Designing a minibinder for a bacterial plasmid stabilization protein

How can a small protein grip a surface where greasy side chains lie among charged ones? Covering hydrophobic groups is favorable, but taking water away from a charge is costly unless a partner replaces it. Our target, a bacterial plasmid stabilization protein, poses this problem along a strand and the helices beside it.

Target sequence: MKVRLEMTRPALKDLARLDRITRERVVAALERLTQHPETVDLKKLEGTTDIWRYRVGDWRVILRFDREKGILYVLHVKHRREAYRG

Starting binder, 93 residues: GEEEDENGVYLELTLPPINDDDPPWTITLEGDDPEDPDLAAEFEVIKEIVEIRLERLAELHKNNPEYARQYEQGLRERAEFERAYQEFLRKLQ

Predicted structure:
């Protein structure tokens, strides 16, 4: 199963805040997501039509899946602590 | 209209797959204001991604001639990125 990946500006901004080693880990995890989505810790967020969360260690990659186009948009990369309630 | 892109910043790169069966990545950067400091930071992230992937392709190509096409594509991708980055820098001046 193939899934095209698209980086958005907010995701690029989030990546810019990481150190290089962490950024490389997240990039490698995104490559795994496109190759073998069935093997990754991916969950659809409750209450949304197409938002998914991909757990990469202490990091959370927020994605939007466009089923018609077969594209996963990378919306954000957040540390698990930043994902707390408001 | 058709001239809106002259005032904004736009880049779309399709990164070649490392393996033939892998899907491509697309990186899109679009902004109305070239003086947005986030755009400069975002360009630097894209540069790093392009360079990391090109380093991987060079390593694979060194030991496996079958990766020559992907490596050549990676060089063109970097050239395309560099052209877009220089255009962005000119708009900052």
């Amino acid at each position: 199963m193939k899934v095209r990946l698209e980086m958005t500006r907010p995701a690029l901004k989030d990546l810019a805040r990481l150190d290089r080693i962490t950024r490389e880990r997240v990039v490698a995890a995104l490559e795994r997501l496109t190759q073998h989505p069935e093997t990754v810790d991916l969950k659809k967020l409750e209450g949304t039509t197409d938002i998914w969360r991909y757990r990469v260690g202490d990091w959370r990659v927020i994605l939007r899946f466009d089923r018609e186009k077969g594209i996963l948009y990378v919306l954000h990369v957040k540390h698990r602590r930043e994902a707390y309630r408001g | 209209g058709e001239e809106e892109d002259e005032n904004g910043v736009y880049l779309e790169l399709t990164l070649p797959p490392i393996n033939d069966d892998d899907p491509p990545w697309t990186i899109t950067l679009e902004g109305d204001d070239p003086e947005d400091p986030d755009l400069a930071a975002e360009f630097e992230v894209i540069k790093e991604i392009v360079e990391i992937r090109l380093e991987r392709l060079a390593e694979l190509h060194k030991n496996n001639p079958e990766y020559a096409r992907q490596y050549e594509q990676g060089l063109r991708e970097r050239a395309e990125f560099e052209r877009a980055y220089q255009e962005f820098l000119r708009k900052l001046q």

None of these binders has been made or tested, so structures and outcomes alike are computed predictions. Each trial makes substitutions in the running best, which is initially the starting binder.

1. Binder Leu29, on the second strand, and Leu39, on the first helix, rest against target Arg9, which binder Glu30 only grazes. Does Leu29→Arg + Glu30→Asp + Leu39→Gln strengthen, weaken or preserve binding? Result: Weakens it, by this prediction. The variant cannot be placed reliably on the target. Arg29 may repel Arg9, but the three effects cannot be separated.

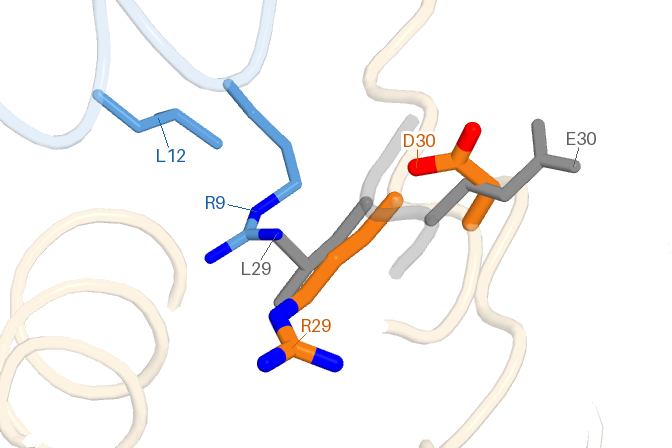
Leu29→Arg and Glu30→Asp, with old side chains gray, new ones orange, and target Arg9 and Leu12 blue. Throughout, dashed lines are the polar contacts of just the one model drawn; the description keeps to bonds found in a majority of the models.

2. Binder Glu42, on the helix, touches target Leu12 and forms a salt bridge with target Arg9. How should Glu42→Asn compare with the running best? Result: Binding is expected to be impaired. No dependable binding geometry emerges, perhaps because the shorter, neutral asparagine cannot sustain the salt bridge.

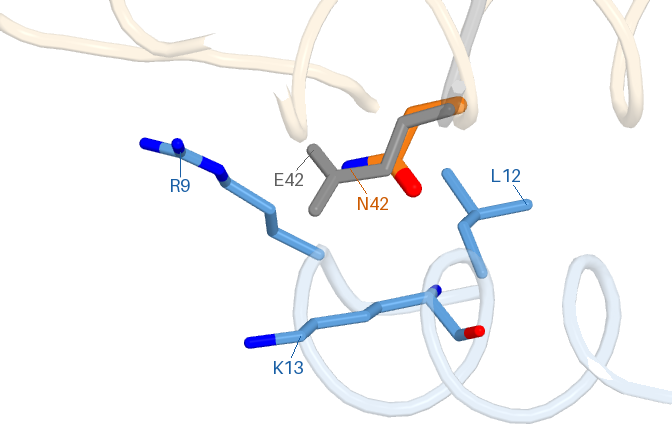
Glu42→Asn beside target Arg9, Leu12 and Lys13.

3. Binder Glu30 and Leu39 lie by target Arg9, while helix residue Ile46 meets target Leu12. Would Glu30→Pro + Leu39→Pro + Ile46→Glu hurt binding? Result: Yes, it is predicted to hurt badly. The new contacts are uncertain. Prolines can disrupt strands and helices, and a charge suits a leucine neighbor poorly, so any of these could contribute.

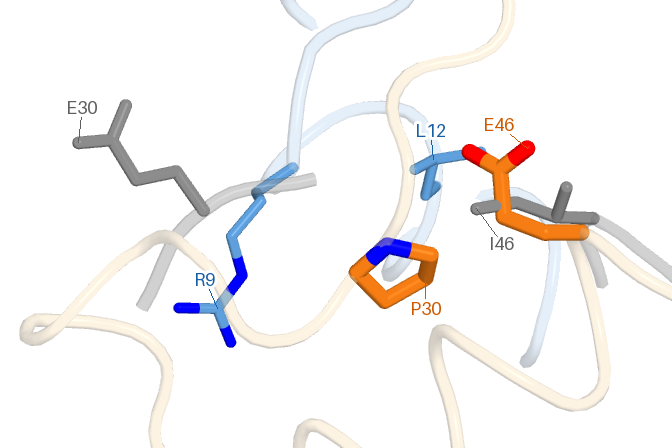
Glu30→Pro and Ile46→Glu, laid onto the earlier design's pose, with target Arg9 and Leu12.

4. Val45, on the binder helix, nestles against target Leu15 and Ala16. Is there any benefit from Val45→Asn? Result: None; it is a predicted liability. The binder's placement becomes unclear. A polar amide probably finds little on this hydrophobic patch to replace the water it must shed.

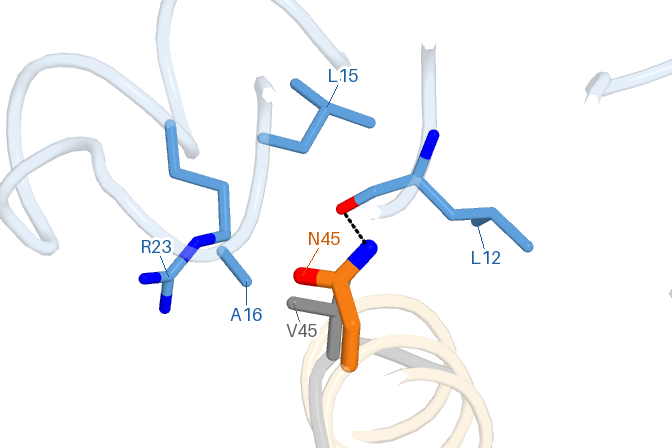
Val45→Asn with target Leu12, Leu15, Ala16 and Arg23.

5. Binder Glu48, also helical, forms salt bridges with target Arg20 and Arg23 but sits near the like charge of target Glu24. Does Glu48→Trp strengthen, weaken or preserve binding? Result: Roughly preserves it, as computed, and the running best stands. Tryptophan lies against all three residues, while binder Leu29 and Leu39 lose their packing with Arg9. Gains and losses may cancel.

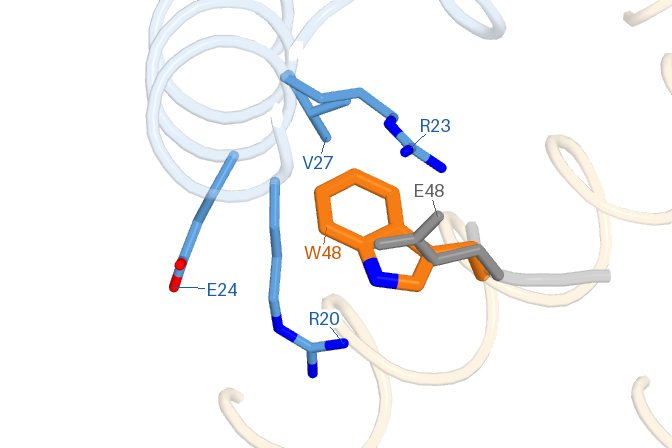
Glu48→Trp with target Arg20, Arg23, Glu24 and Val27.

6. Binder Leu39 leans on target Arg9. What outcome would you expect from Leu39→Asn alone? Result: Predicted binding is greatly impaired. No trustworthy arrangement of the complex is found. Asparagine is more polar than leucine and less suited to a helix, so the binder's own fold may suffer.

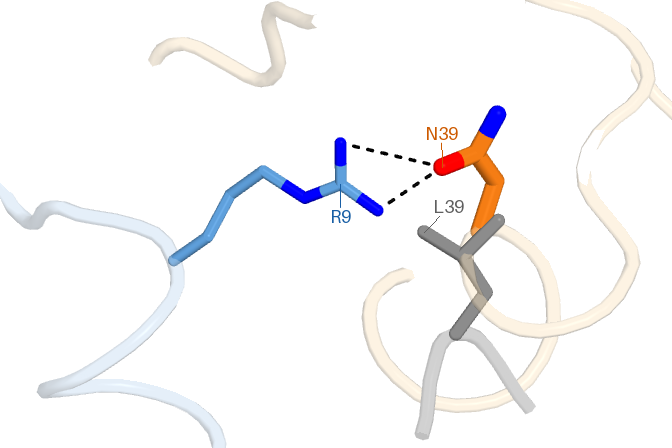
Leu39→Asn beside target Arg9.

7. Binder Val45 still faces target Leu15 and Ala16. Would Val45→Phe hurt the binder's hold? Result: Yes, severely, according to the prediction. The contacts cannot be assigned, but the ring is plausibly too bulky. Together with asparagine, this suggests that both size and hydrophobicity matter here.

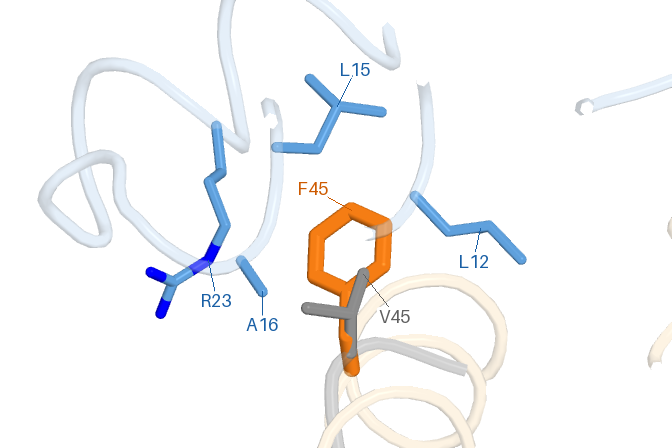
Val45→Phe with target Leu12, Leu15, Ala16 and Arg23.

8. Farther along the binder helix, Ile52 touches target Glu24. Does Ile52→Met bring any benefit? Result: Yes, a large predicted benefit, and this becomes the running best. Methionine keeps Glu24 and also reaches target Val27, probably because its side chain is longer and more flexible. Elsewhere, binder Pro24 and Val45 gain contact with target Arg4 and Arg23, respectively. Binder Asp22 loses its hydrogen bond to target Gln35, and Glu48 its packing against target Arg20.

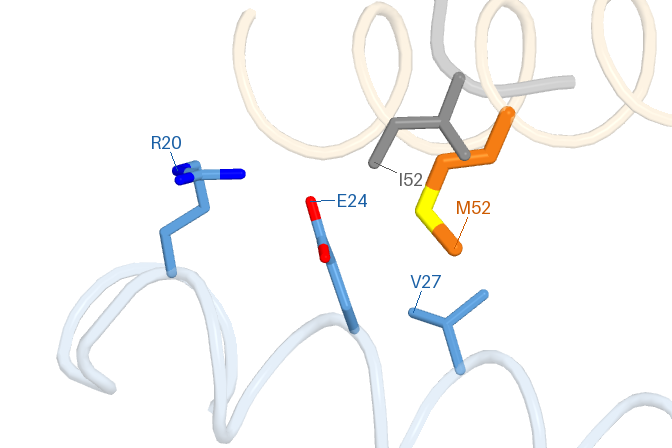
Ile52→Met with target Arg20, Glu24 and Val27.

9. Binder Glu30 now makes a backbone hydrogen bond to target Arg9. Does Glu30→Tyr strengthen, weaken or preserve binding? Result: Preserves it, by this prediction, and the substitution is not kept. The bond survives, as suits an interaction made by the backbone, although binder Asp22 slips off target Gln35.

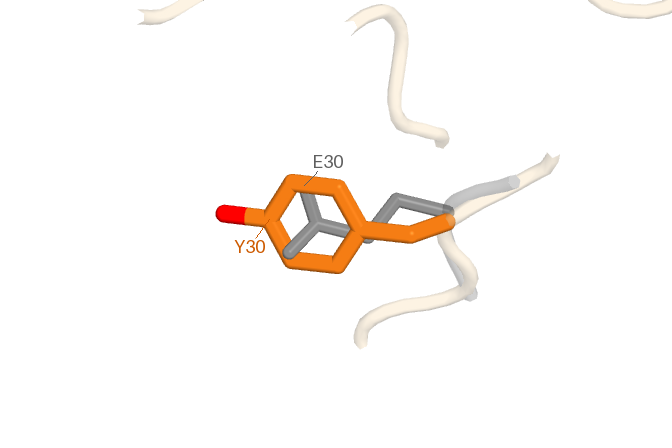
Glu30→Tyr, with no target residue close enough to be drawn.

10. Binder Asp38 pairs with target Lys13, Leu39 touches target Arg9, and Met52 spans target Glu24 and Val27. How should Asp38→Glu + Leu39→Ile + Met52→Leu fare against the running best? Result: Computed binding is greatly impaired. Glu38 retains the salt bridge, but Ile39 only brushes Arg9 and Leu52 misses Val27. Along the binder strand, Ile27 loses target Leu12, and Thr26 replaces Pro24 against target Arg4. Poorer packing is a plausible cause, though no single substitution can be blamed.

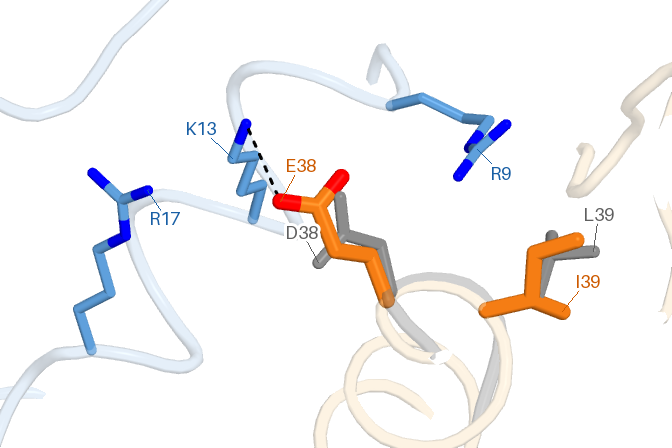
Asp38→Glu and Leu39→Ile with target Arg9, Lys13 and Arg17.

11. In the running best, binder Glu48 pairs with target Arg23 and remains near target Glu24. Would Glu48→Ser hurt binding? Result: Yes, it is predicted to hurt. Serine scarcely reaches Arg23. Removing the repulsion apparently cannot repay the lost salt bridge when no packing takes its place.

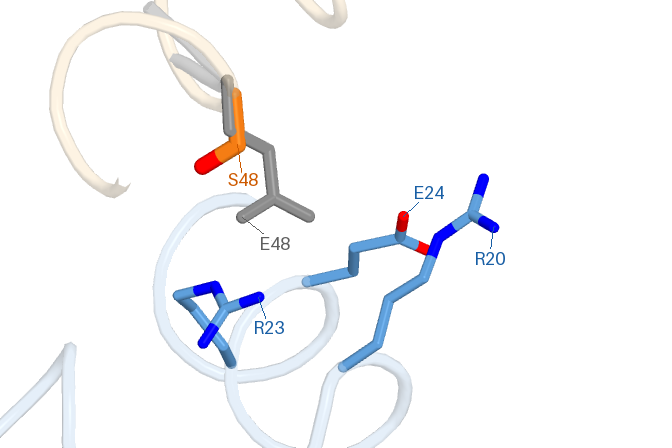
Glu48→Ser with target Arg20, Arg23 and Glu24.

12. Ile18, in a binder loop, skims target Glu31 and Gln35. Is anything gained from Ile18→Gln? Result: Neither benefit nor harm is predicted, so isoleucine stays. Glutamine is just as peripheral. Binder Ile27 loses contact with target Leu12, and binder Thr28 a hydrogen bond to target Glu6, at no evident cost.

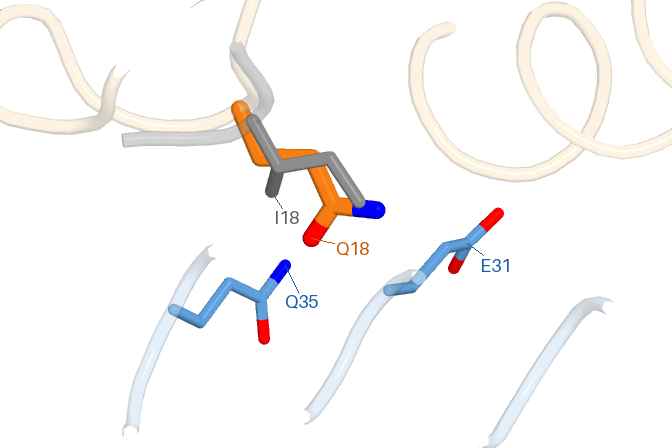
Ile18→Gln near target Glu31 and Gln35.

13. Binder Ile27, Glu42 and Ile46 converge on target Leu12. Ile27 also touches target Met7, and Glu42 pairs with target Arg9. Does Ile27→Lys + Glu42→Tyr + Ile46→Leu strengthen, weaken or preserve binding? Result: Weakens it sharply, as modelled. The variant finds no convincing position. Burying a lysine, losing the salt bridge or reshaping the cluster could each be responsible.

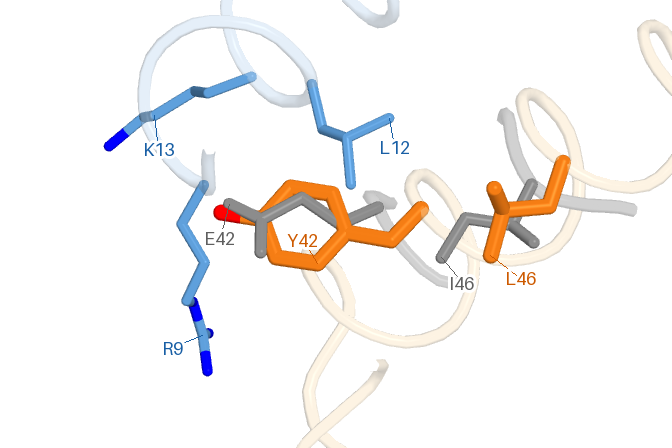
Glu42→Tyr and Ile46→Leu with target Arg9, Leu12 and Lys13.

14. Binder helix residues Glu42, Glu48 and Arg53 form salt bridges with target Arg9, Arg23 and Glu31, respectively. What would you expect from Glu42→Gln + Glu48→Thr + Arg53→Gln? Result: Predicted binding falls far below the running best. Gln42 hydrogen-bonds to Arg9, Thr48 touches Arg23, and Gln53 has no lasting partner. The binder strand also loses packing with target Glu6, Met7 and Leu12, though binder Val45 picks up Leu12. Taken together, neutral contacts seem a poor exchange for these charge pairs.

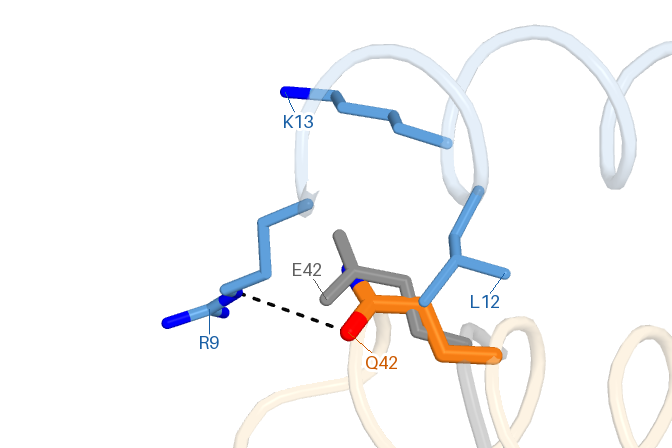
Glu42→Gln with target Arg9, Leu12 and Lys13.

15. Binder Glu48 is still attracted by target Arg23 and repelled by target Glu24. Would Glu48→His hurt binding? Result: No, it is predicted to help, and the variant becomes the running best. Histidine lies against target Arg20, Arg23 and Glu24, and hydrogen-bonds to the latter two. Combining a ring's packing with polar bonds may explain its advantage, since tryptophan supplies only the packing and serine hardly makes contact.

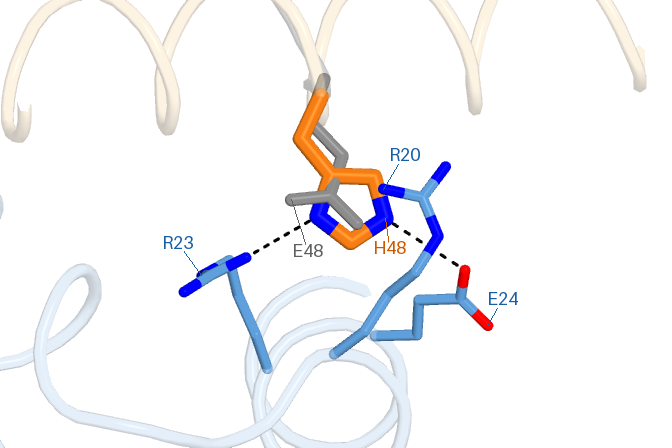
Glu48→His with target Arg20, Arg23 and Glu24.

16. Binder Thr26 touches target Glu6 and pairs its backbone with target Leu5 and Met7. Gly31, on the same strand, grazes target Arg9, while binder loop residue Asn19 makes no persistent target contact. Is there any benefit from Asn19→Glu + Thr26→Val + Gly31→Ala? Result: Yes, a predicted benefit, and all three are kept. Val26 retains threonine's contacts and adds target Arg4, while Glu19 and Ala31 gain none. Valine's packing and preference for strands may help, but its contribution is not isolated.

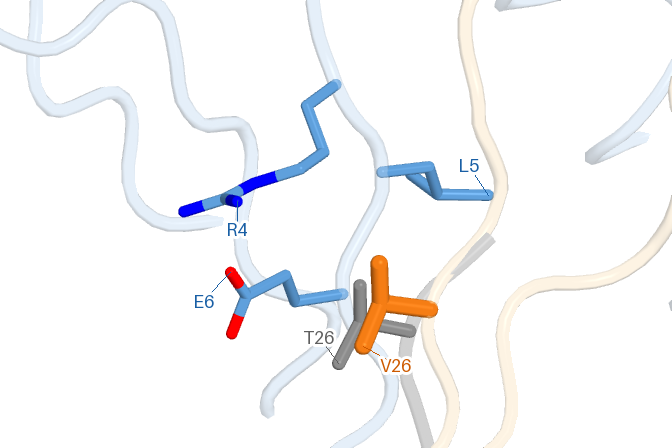
Thr26→Val with target Arg4, Leu5 and Glu6.

The overall best carries Asn19→Glu + Thr26→Val + Gly31→Ala + Glu48→His + Ile52→Met. It is predicted to bind far better than the starting design, with a confidently modelled interface.

Final sequence: GEEEDENGVYLELTLPPIEDDDPPWVITLEADDPEDPDLAAEFEVIKHIVEMRLERLAELHKNNPEYARQYEQGLRERAEFERAYQEFLRKLQ

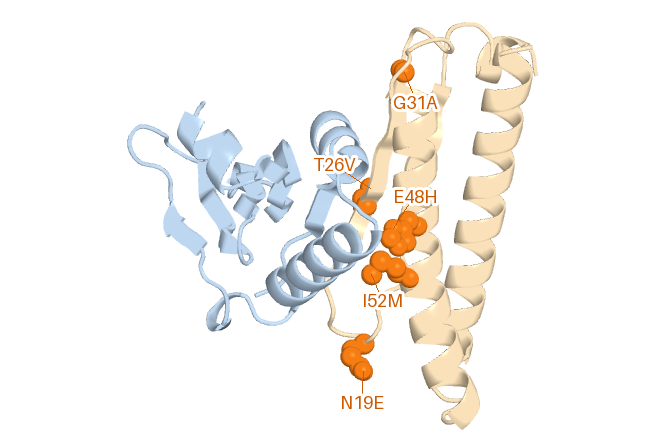
The final complex, with the target pale blue, the binder pale orange, and side chains that differ from the start as orange spheres.

What does this target want from a binder? The predictions favor a strand and a helix working together. Binder Pro24 and Val26 pair backbones with the target strand, while hydrophobic Trp25, Ile27, Ile46 and Ile49 cover target Leu5, Met7, Leu12, Val27 and Leu30. Acidic binder residues meet the target's positive charges, Asp36 and Glu42 at Arg9 and Asp38 at Lys13. Of these, only Glu42 is varied alone.

Along the binder helix, the predictions favor a small hydrophobic side chain at 45, a hydrogen-bonding ring at 48, and a long, flexible hydrophobic one at 52 that reaches target Val27. They also favor keeping Leu39, although it is not among the final contacts, so direct packing does not fully explain its importance. They disfavor asparagine at 39 or 42, polarity or bulk at 45, and a very short side chain at 48. On the weaker evidence of combined substitutions, they also argue against adding prolines to the strand and helix, putting charges in the hydrophobic cluster, and removing several salt bridges at once.